Side-chain changes in a nanobody designed against a two-component transcriptional regulator

A helical cysteine, set among leucines and an isoleucine, marked the binding site on the target, a two-component transcriptional regulator from Acetobacteraceae. Acidic side chains and a neighbouring loop bordered this nonpolar patch.

Target sequence: MPDRVSVLLVEDDFLIRACLAEFLQDQDLVVHEADSQAEALLHLDSTAPVSVVITDISLPDGDGRAVAQHARARRPTMPVIYISGYGDTVAREHDAFSRFISKPYSMRDVLDAVRALTQAAPARQ

Starting nanobody: QLQLVESGGGLVQAGGSMRLSCAASRNVYGELVGWHRQAPGKQRELVAKIRLTRTSYADSVKGRFTISRDNTKNTVYLQMNSLKVEDTAVYYCAAVPASTMLKYWGQGTQVTVSS

Predicted starting complex, target first:
């Protein structure tokens, strides 16, 4: 049976989150939604599989980089896609496990990043 | 770049019906459009949304409200039936273009349901 890619989507805006979740589900992805850093951490502490984290950098109760750090404490290579507003600025670390997408972005940009990070490409240093 | 104009609000008696319109400045087929409402002293809440042929509704309006659209007029509708005093709010249209994922709002239209 094919293993479906599972996404933890961290976005506080209900309409934007619903839009992305519905689109990704249409692409045969399993989507877990979180509206905050706190909810995202609860999902990451559960036994539900997560193949990739998609998170805004700016969250109402915290920071998407803290979400990524938590995920990577358990799985150091956890793929993370950061959604940044202008001025969130410096995409410091280009590594094989991270992608940065600036607003404005398309839903296809997100899907392409998910596929780039979750297909079995070797990590690069 | 996207403009949304709501219309159709006003005063209606409880149990009545009303249809709201959200006219978009361009075709929004394939993009997510939502109706939200904000009652005095309350936070704005999603009421209904539509993308392609898929619709969903808040539990408080299921069976009473219907979202639909006419792509030839670039317009999304909210048909509100069996209105309750609790439905009194400013109703806002919002859209999220798939190409930018930026949310655009209309200016809102007042709906007042009298008992």
């Amino acid at each position: 049976m094919p293993d479906r890619v599972s996404v933890l989507l961290v976005e506080d805006d209900f309409l934007i989150r619903a839009c992305l979740a519905e689109f990704l589900q249409d692409q045969d992805l399993v989507v877990h939604e979180a509206d905050s850093q706190a909810e995202a951490l609860l999902h990451l502490d559960s036994t539900a599989p997560v193949s990739v984290v998609i998170t805004d950098i700016s969250l109402p109760d915290g920071d998407g980089r803290a979400v990524a750090q938590h995920a990577r404490a358990r799985r150091p290579t956890m793929p993370v896609i950061y959604i940044s507003g202008y001025g969130d600025t410096v995409a410091r670390e280009h590594d094989a496990f991270s992608r940065f997408i600036s607003k404005p972005y398309s839903m296809r940009d997100v899907l392409d990043a998910v596929r780039a990070l979750t297909q079995a490409a070797p990590a690069r240093q | 770049q996207l403009q949304l104009v709501e219309s159709g609000g006003g005063l209606v008696q409880a149990g009545g019906s009303m249809r709201l319109s959200c006219a978009a400045s361009r075709n929004v087929y394939g993009e997510l459009v939502g109706w939200h409402r904000q009652a005095p002293g309350k936070q704005r809440e999603l009421v209904a949304k539509i993308r392609l042929t898929r619709t969903s509704y808040a539990d408080s309006v299921k069976g009473r409200f219907t979202i639909s659209r006419d792509n030839t007029k670039n317009t999304v509708y909210l048909q509100m039936n069996s209105l309750k005093v609790e439905d009194t709010a400013v109703y806002y249209c919002a859209a999220v273009p798939a190409s930018t994922m930026l949310k655009y709002w209309g200016q809102g239209t007042q709906v007042t349901v009298s008992s």

Plausible as they may seem, all structures and binding effects described here were computed rather than measured. Numbering runs sequentially along each chain and follows no antibody scheme. Every change was made in the binder, and each variant was built on, and compared with, the best design so far, termed the baseline.

(1) In CDR2, lysine 49 was changed to aspartate and arginine 54 to phenylalanine. Lys49 had rested on target Leu15 and Ala18, while Arg54 formed salt bridges with target Glu22 and Asp26. Introduced into the binder, the changes severely compromised predicted affinity and were discarded. No reliable binding mode emerged. Removing two positive charges and adding a negative one probably suited this acidic surface poorly.

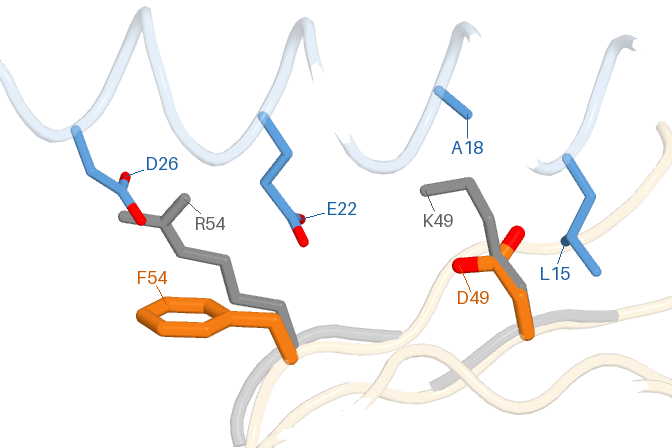
Lysine 49 to aspartate and arginine 54 to phenylalanine, overlaid on the earlier pose, with old side chains gray, new ones orange, and target Leu15, Ala18, Glu22 and Asp26 blue. Each close-up shows one of several predicted models, with close polar atoms joined by dashes; only those that persist from model to model count as bonds in the text.

(2) Glycine 30 was changed to leucine in CDR1 and serine 99 to aspartate in CDR3. Gly30 had made no lasting contact, and Ser99 only grazed target Tyr105 and Ser106. In predicted standing, the variant roughly matched the baseline, which was retained. Leu30 stayed clear of the target and Asp99 remained peripheral, which may explain the tolerance.

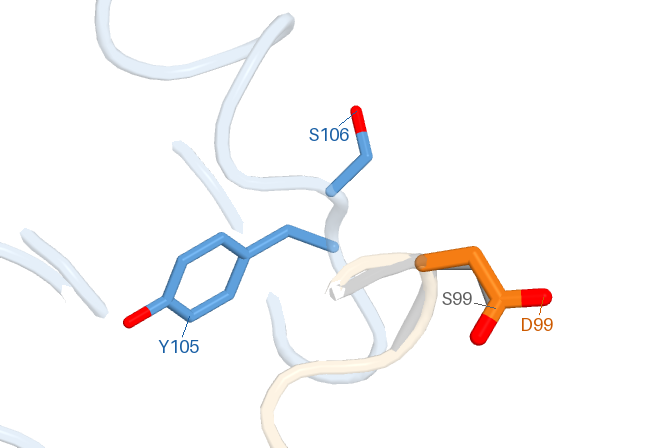
Serine 99 to aspartate, beside target Tyr105 and Ser106.

(3) Serine 99 was changed to asparagine and threonine 100 to valine. Next to the lightly engaged Ser99, Thr100 had lain against target Pro104 and shared a backbone hydrogen bond with target Tyr105. Computationally, this binder bound less favorably than the baseline and was dropped. Asn99 remained marginal, while Val100 lost the hydrogen bond and only brushed the loop. Valine resembles threonine in shape but lacks its hydroxyl, so the backbone may have shifted, at a cost that new contacts elsewhere did not repay.

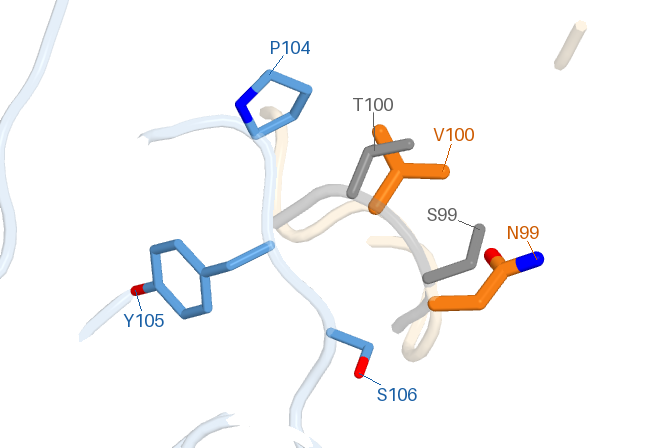
Threonine 100 to valine and serine 99 to asparagine, with target Pro104, Tyr105 and Ser106.

(4) Arginine 54 was changed to glutamate and lysine 103 to histidine. Arg54 had paired with target Glu22 and Asp26, while Lys103 in CDR3 paired with target Asp13 and touched Leu15. After these changes, predicted affinity was far lower, and the baseline stood. The binder could not be placed with confidence. Glutamate would be expected to repel the target's acids, and mostly neutral histidine to replace lysine's charge poorly.

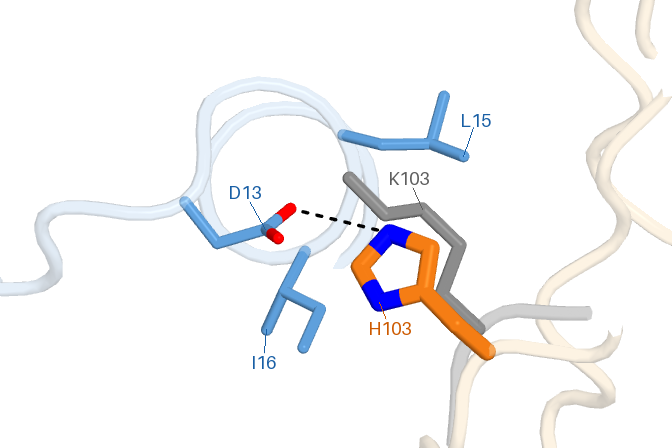
Lysine 103 to histidine, with target Asp13, Leu15 and Ile16.

(5) Alanine 98 was changed to proline and threonine 100 to aspartate. Ala98 had met target Met107 through packing and a backbone hydrogen bond, and Thr100 had engaged target Pro104 and Tyr105. Once introduced, the pair improved predicted affinity and was carried forward. Both backbone bonds survived, Asp100 gave up Pro104, and binder Val96 gained target Cys19. Proline may have stiffened CDR3 in its bound shape, although neither change was tested alone.

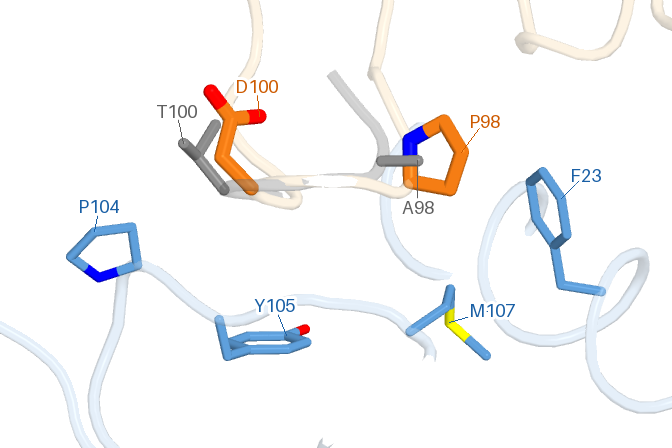
Alanine 98 to proline and threonine 100 to aspartate, with target Pro104, Tyr105 and Met107.

(6) Serine 99 was changed to valine and methionine 101 to leucine. Ser99 had lain at the rim, whereas Met101 nestled against target Cys19, Leu20, Tyr105 and Met107 and bonded to the Tyr105 backbone. The variant was predicted to underperform the baseline by a wide margin and was set aside. The contacts were unchanged and did not explain the loss. Branched leucine might have fitted less well than flexible methionine, or valine might have strained the loop.

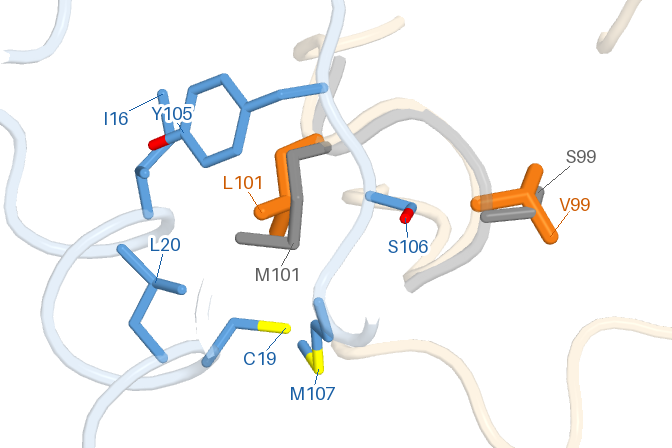
Methionine 101 to leucine and serine 99 to valine, with target Cys19, Leu20, Tyr105 and Met107.

(7) Leucine 32 was changed to methionine in CDR1 and leucine 102 to glutamine in CDR3. Leu32 had covered target Leu15, Ala18 and Cys19, and Leu102 had touched target Pro104. Computationally, this binder bound more favorably and became the baseline. Met32 kept those helix contacts and also reached target Glu22, while Gln102 still met Pro104. Methionine's longer reach offered a plausible reason, though glutamine may have contributed.

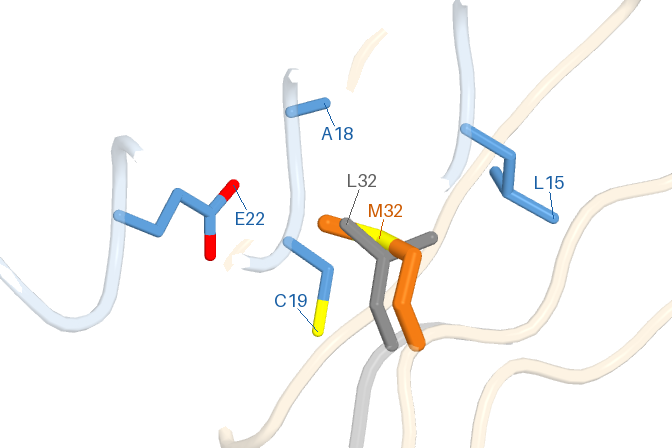
Leucine 32 to methionine, with target Leu15, Ala18, Cys19 and Glu22.

(8) Lysine 49 was changed to leucine and arginine 51 to histidine. In this baseline both had formed salt bridges with target Glu22, and Arg51 also paired with target Asp26 and leaned on Phe23. After the changes, computed affinity was much lower, and neither was kept. Leu49 lay on target Phe14 and Leu15, and His51 touched and hydrogen-bonded to Glu22. These contacts apparently could not replace the lost charge pairs.

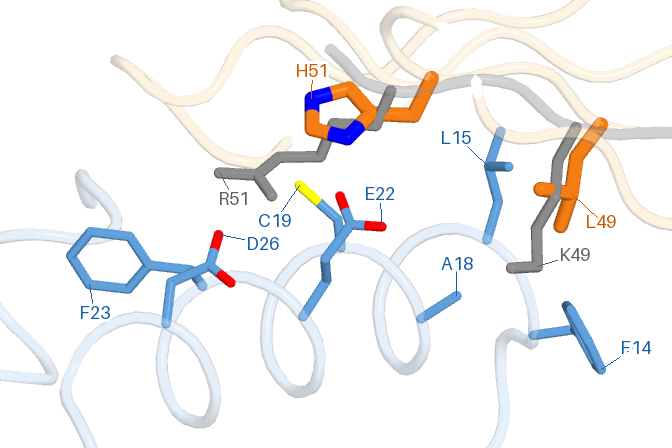
Lysine 49 to leucine and arginine 51 to histidine, with target Phe14, Leu15, Glu22 and Asp26.

(9) In CDR1, valine 28 was changed to tyrosine, tyrosine 29 to isoleucine and methionine 32 to phenylalanine. Only Met32 had made steady contact, along the target helix. Introduced together, the changes greatly weakened predicted affinity and were rejected. Phe32 met target Cys19 and Met107 but left Leu15, Ala18 and Glu22, and binder Met101 lost Cys19. The rigid ring may have crowded Met101, although effects from the other changes could not be excluded.

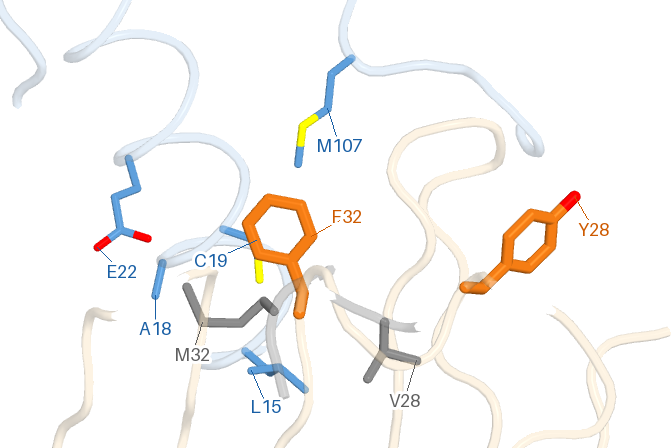
Methionine 32 to phenylalanine and valine 28 to tyrosine, with target Leu15, Cys19, Glu22 and Met107.

(10) Aspartate 100 was changed to leucine and methionine 101 to valine. Both had bonded to the backbone of target Tyr105, and Met101 had spanned the target's helix and loop. In the predictions, this variant underperformed the baseline, which remained. Leu100 traded its hydrogen bond for contact with target Pro104. Val101 held the loop but lost target Cys19 and Leu20, probably because it was too short.

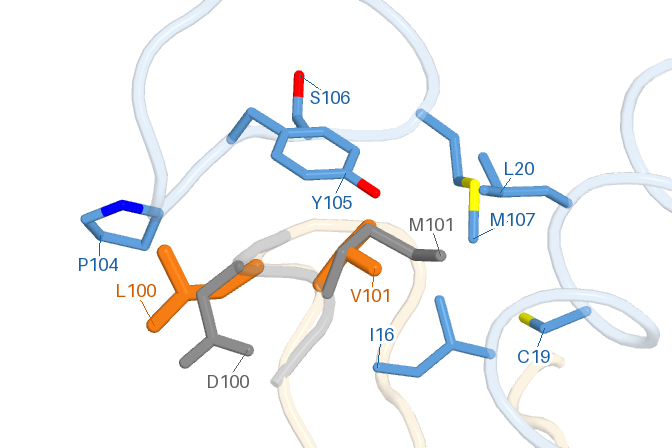
Methionine 101 to valine and aspartate 100 to leucine, with target Cys19, Leu20, Pro104 and Tyr105.

(11) Valine 28 was changed to phenylalanine, tyrosine 29 to lysine and serine 99 to aspartate. The first two had lacked stable contacts, and Ser99 had skimmed target Tyr105 and Ser106. Computationally, the binder bound more favorably than the baseline and replaced it. The new residues made no additional contacts, and binder Gln102 lost target Pro104, so the interface offered no explanation for the gain.

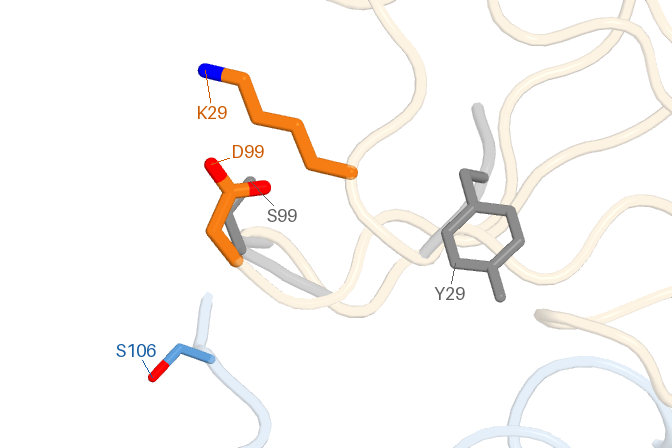
Serine 99 to aspartate and tyrosine 29 to lysine, with target Ser106.

(12) Aspartate 99 was changed back to serine and aspartate 100 to threonine. Asp99 had brushed the target loop, and Asp100 had bonded to its backbone at Tyr105. After these reversions, predicted affinity was about the same, so both aspartates stayed. Thr100 preserved the bond and, like binder Gln102, regained target Pro104. Negative charge thus seemed dispensable here, which pointed tentatively to Pro98 as the source of the fifth variant's gain.

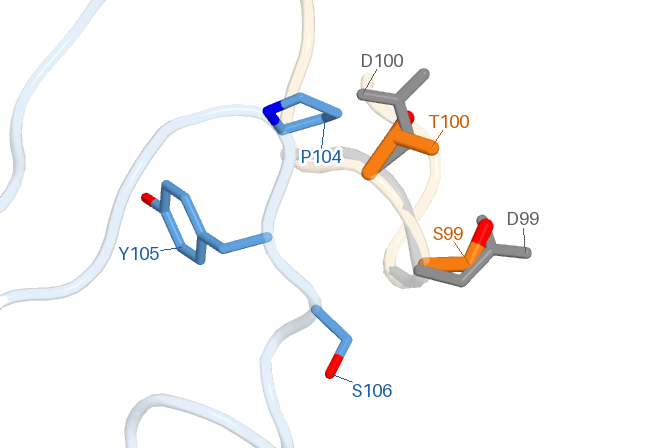
Aspartate 100 to threonine and aspartate 99 to serine, with target Pro104, Tyr105 and Ser106.

(13) In CDR3, valine 96 was changed to leucine and proline 98 to serine. Val96 had sat against target Leu15, Ile16 and Cys19, and Pro98 against target Met107. Placed in the binder, the changes sharply reduced modelled affinity and were abandoned. Leu96 kept the same partners, while Ser98 retained the backbone bond to Met107 but lost the packing. Reduced nonpolar contact, a looser loop or leucine's extra bulk could each have been responsible.

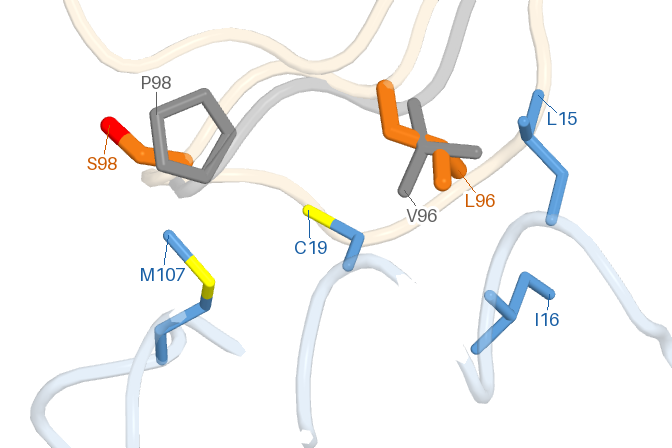
Valine 96 to leucine and proline 98 to serine, with target Leu15, Ile16, Cys19 and Met107.

(14) Methionine 32 was changed back to leucine and aspartate 99 to serine. Met32 had stretched from target Leu15 to Glu22, while Asp99 lay at the edge of the site. The variant was predicted to fall behind the baseline and was not adopted. Leu32 no longer reached Glu22, although binder His36 gained target Leu15 and binder Gln102 gained target Pro104. Since serine and aspartate had appeared interchangeable at position 99, losing methionine was the likelier cause.

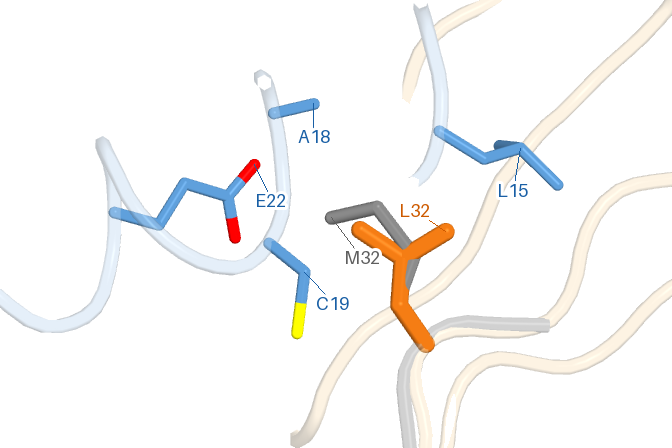
Methionine 32 to leucine, with target Leu15, Ala18, Cys19 and Glu22.

(15) Arginine 54 was changed to leucine, valine 96 to threonine and aspartate 100 to glutamate. These had respectively engaged the target's Glu22 and Asp26, its nonpolar patch and its Tyr105 backbone. Computationally, this binder bound far less favorably, leaving the baseline in place. No dependable complex was obtained. Lost charge pairing and a hydroxyl facing nonpolar residues were plausible but inseparable causes.

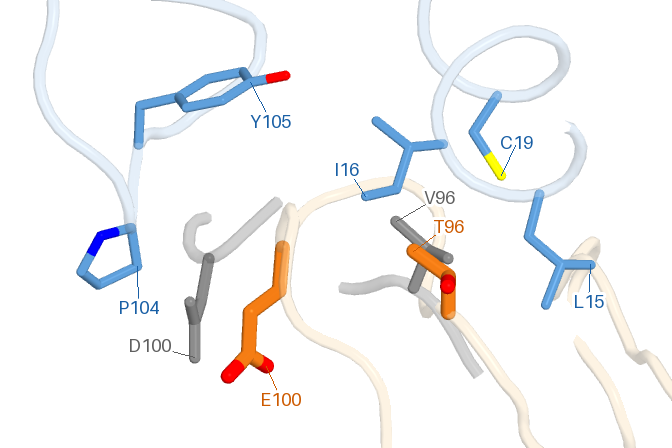
Valine 96 to threonine and aspartate 100 to glutamate, with target Leu15, Ile16, Cys19 and Tyr105.

(16) Arginine 51 was changed to leucine, leucine 52 to phenylalanine and arginine 54 to leucine. Both arginines had formed salt bridges with target Glu22 and Asp26, and Leu52 had just reached Asp26. After these changes, predicted affinity was far lower, and the baseline was kept. Leu51 rested on Glu22, Leu54 scarcely met it, and Phe52 made no steady contact. Nonpolar side chains presumably left the target's carboxylates without suitable partners.

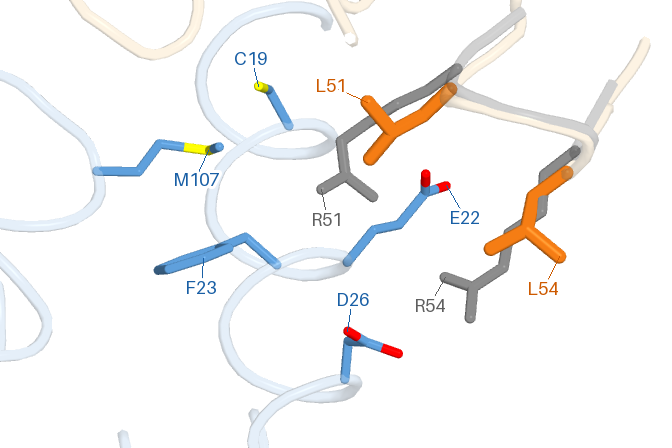
Arginine 51 to leucine and arginine 54 to leucine, with target Glu22, Phe23 and Asp26.

The best design overall was variant 11, which inherited the changes of variants 5 and 7 and so carried Phe28, Lys29, Met32, Pro98, Asp99, Asp100 and Gln102. It was predicted to bind far better than the starting nanobody, and its interface was modelled with confidence.

Final sequence: QLQLVESGGGLVQAGGSMRLSCAASRNFKGEMVGWHRQAPGKQRELVAKIRLTRTSYADSVKGRFTISRDNTKNTVYLQMNSLKVEDTAVYYCAAVPPDDMQKYWGQGTQVTVSS

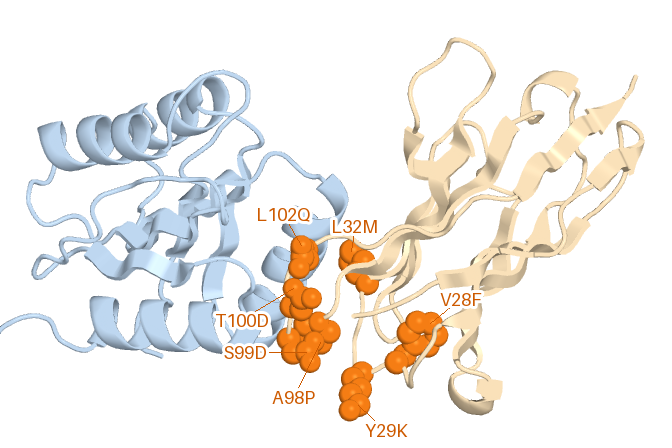
The final complex, with the target pale blue, the binder pale orange and side chains that differ from the start as orange spheres.

Taken together, the predictions favored a binder that met the target's acids with positive charge: Lys49, Arg51 and Arg54 facing target Glu22, the two arginines also reaching Asp26, and Lys103 facing target Asp13. Around target Cys19 they favored closely fitted nonpolar side chains, namely flexible methionines at binder positions 32 and 101 and a compact valine at 96. Along the target loop, they favored binder Pro98 against Met107, and aspartate or threonine at 100 to preserve the backbone bond to Tyr105. Because changes always came in groups, these assignments remained inferences. On that evidence, the changes to avoid were neutral or acidic replacements for the basic residues, branched or aromatic replacements for the methionines, nonpolar side chains at 100, and a larger residue at 96 combined with loss of the proline.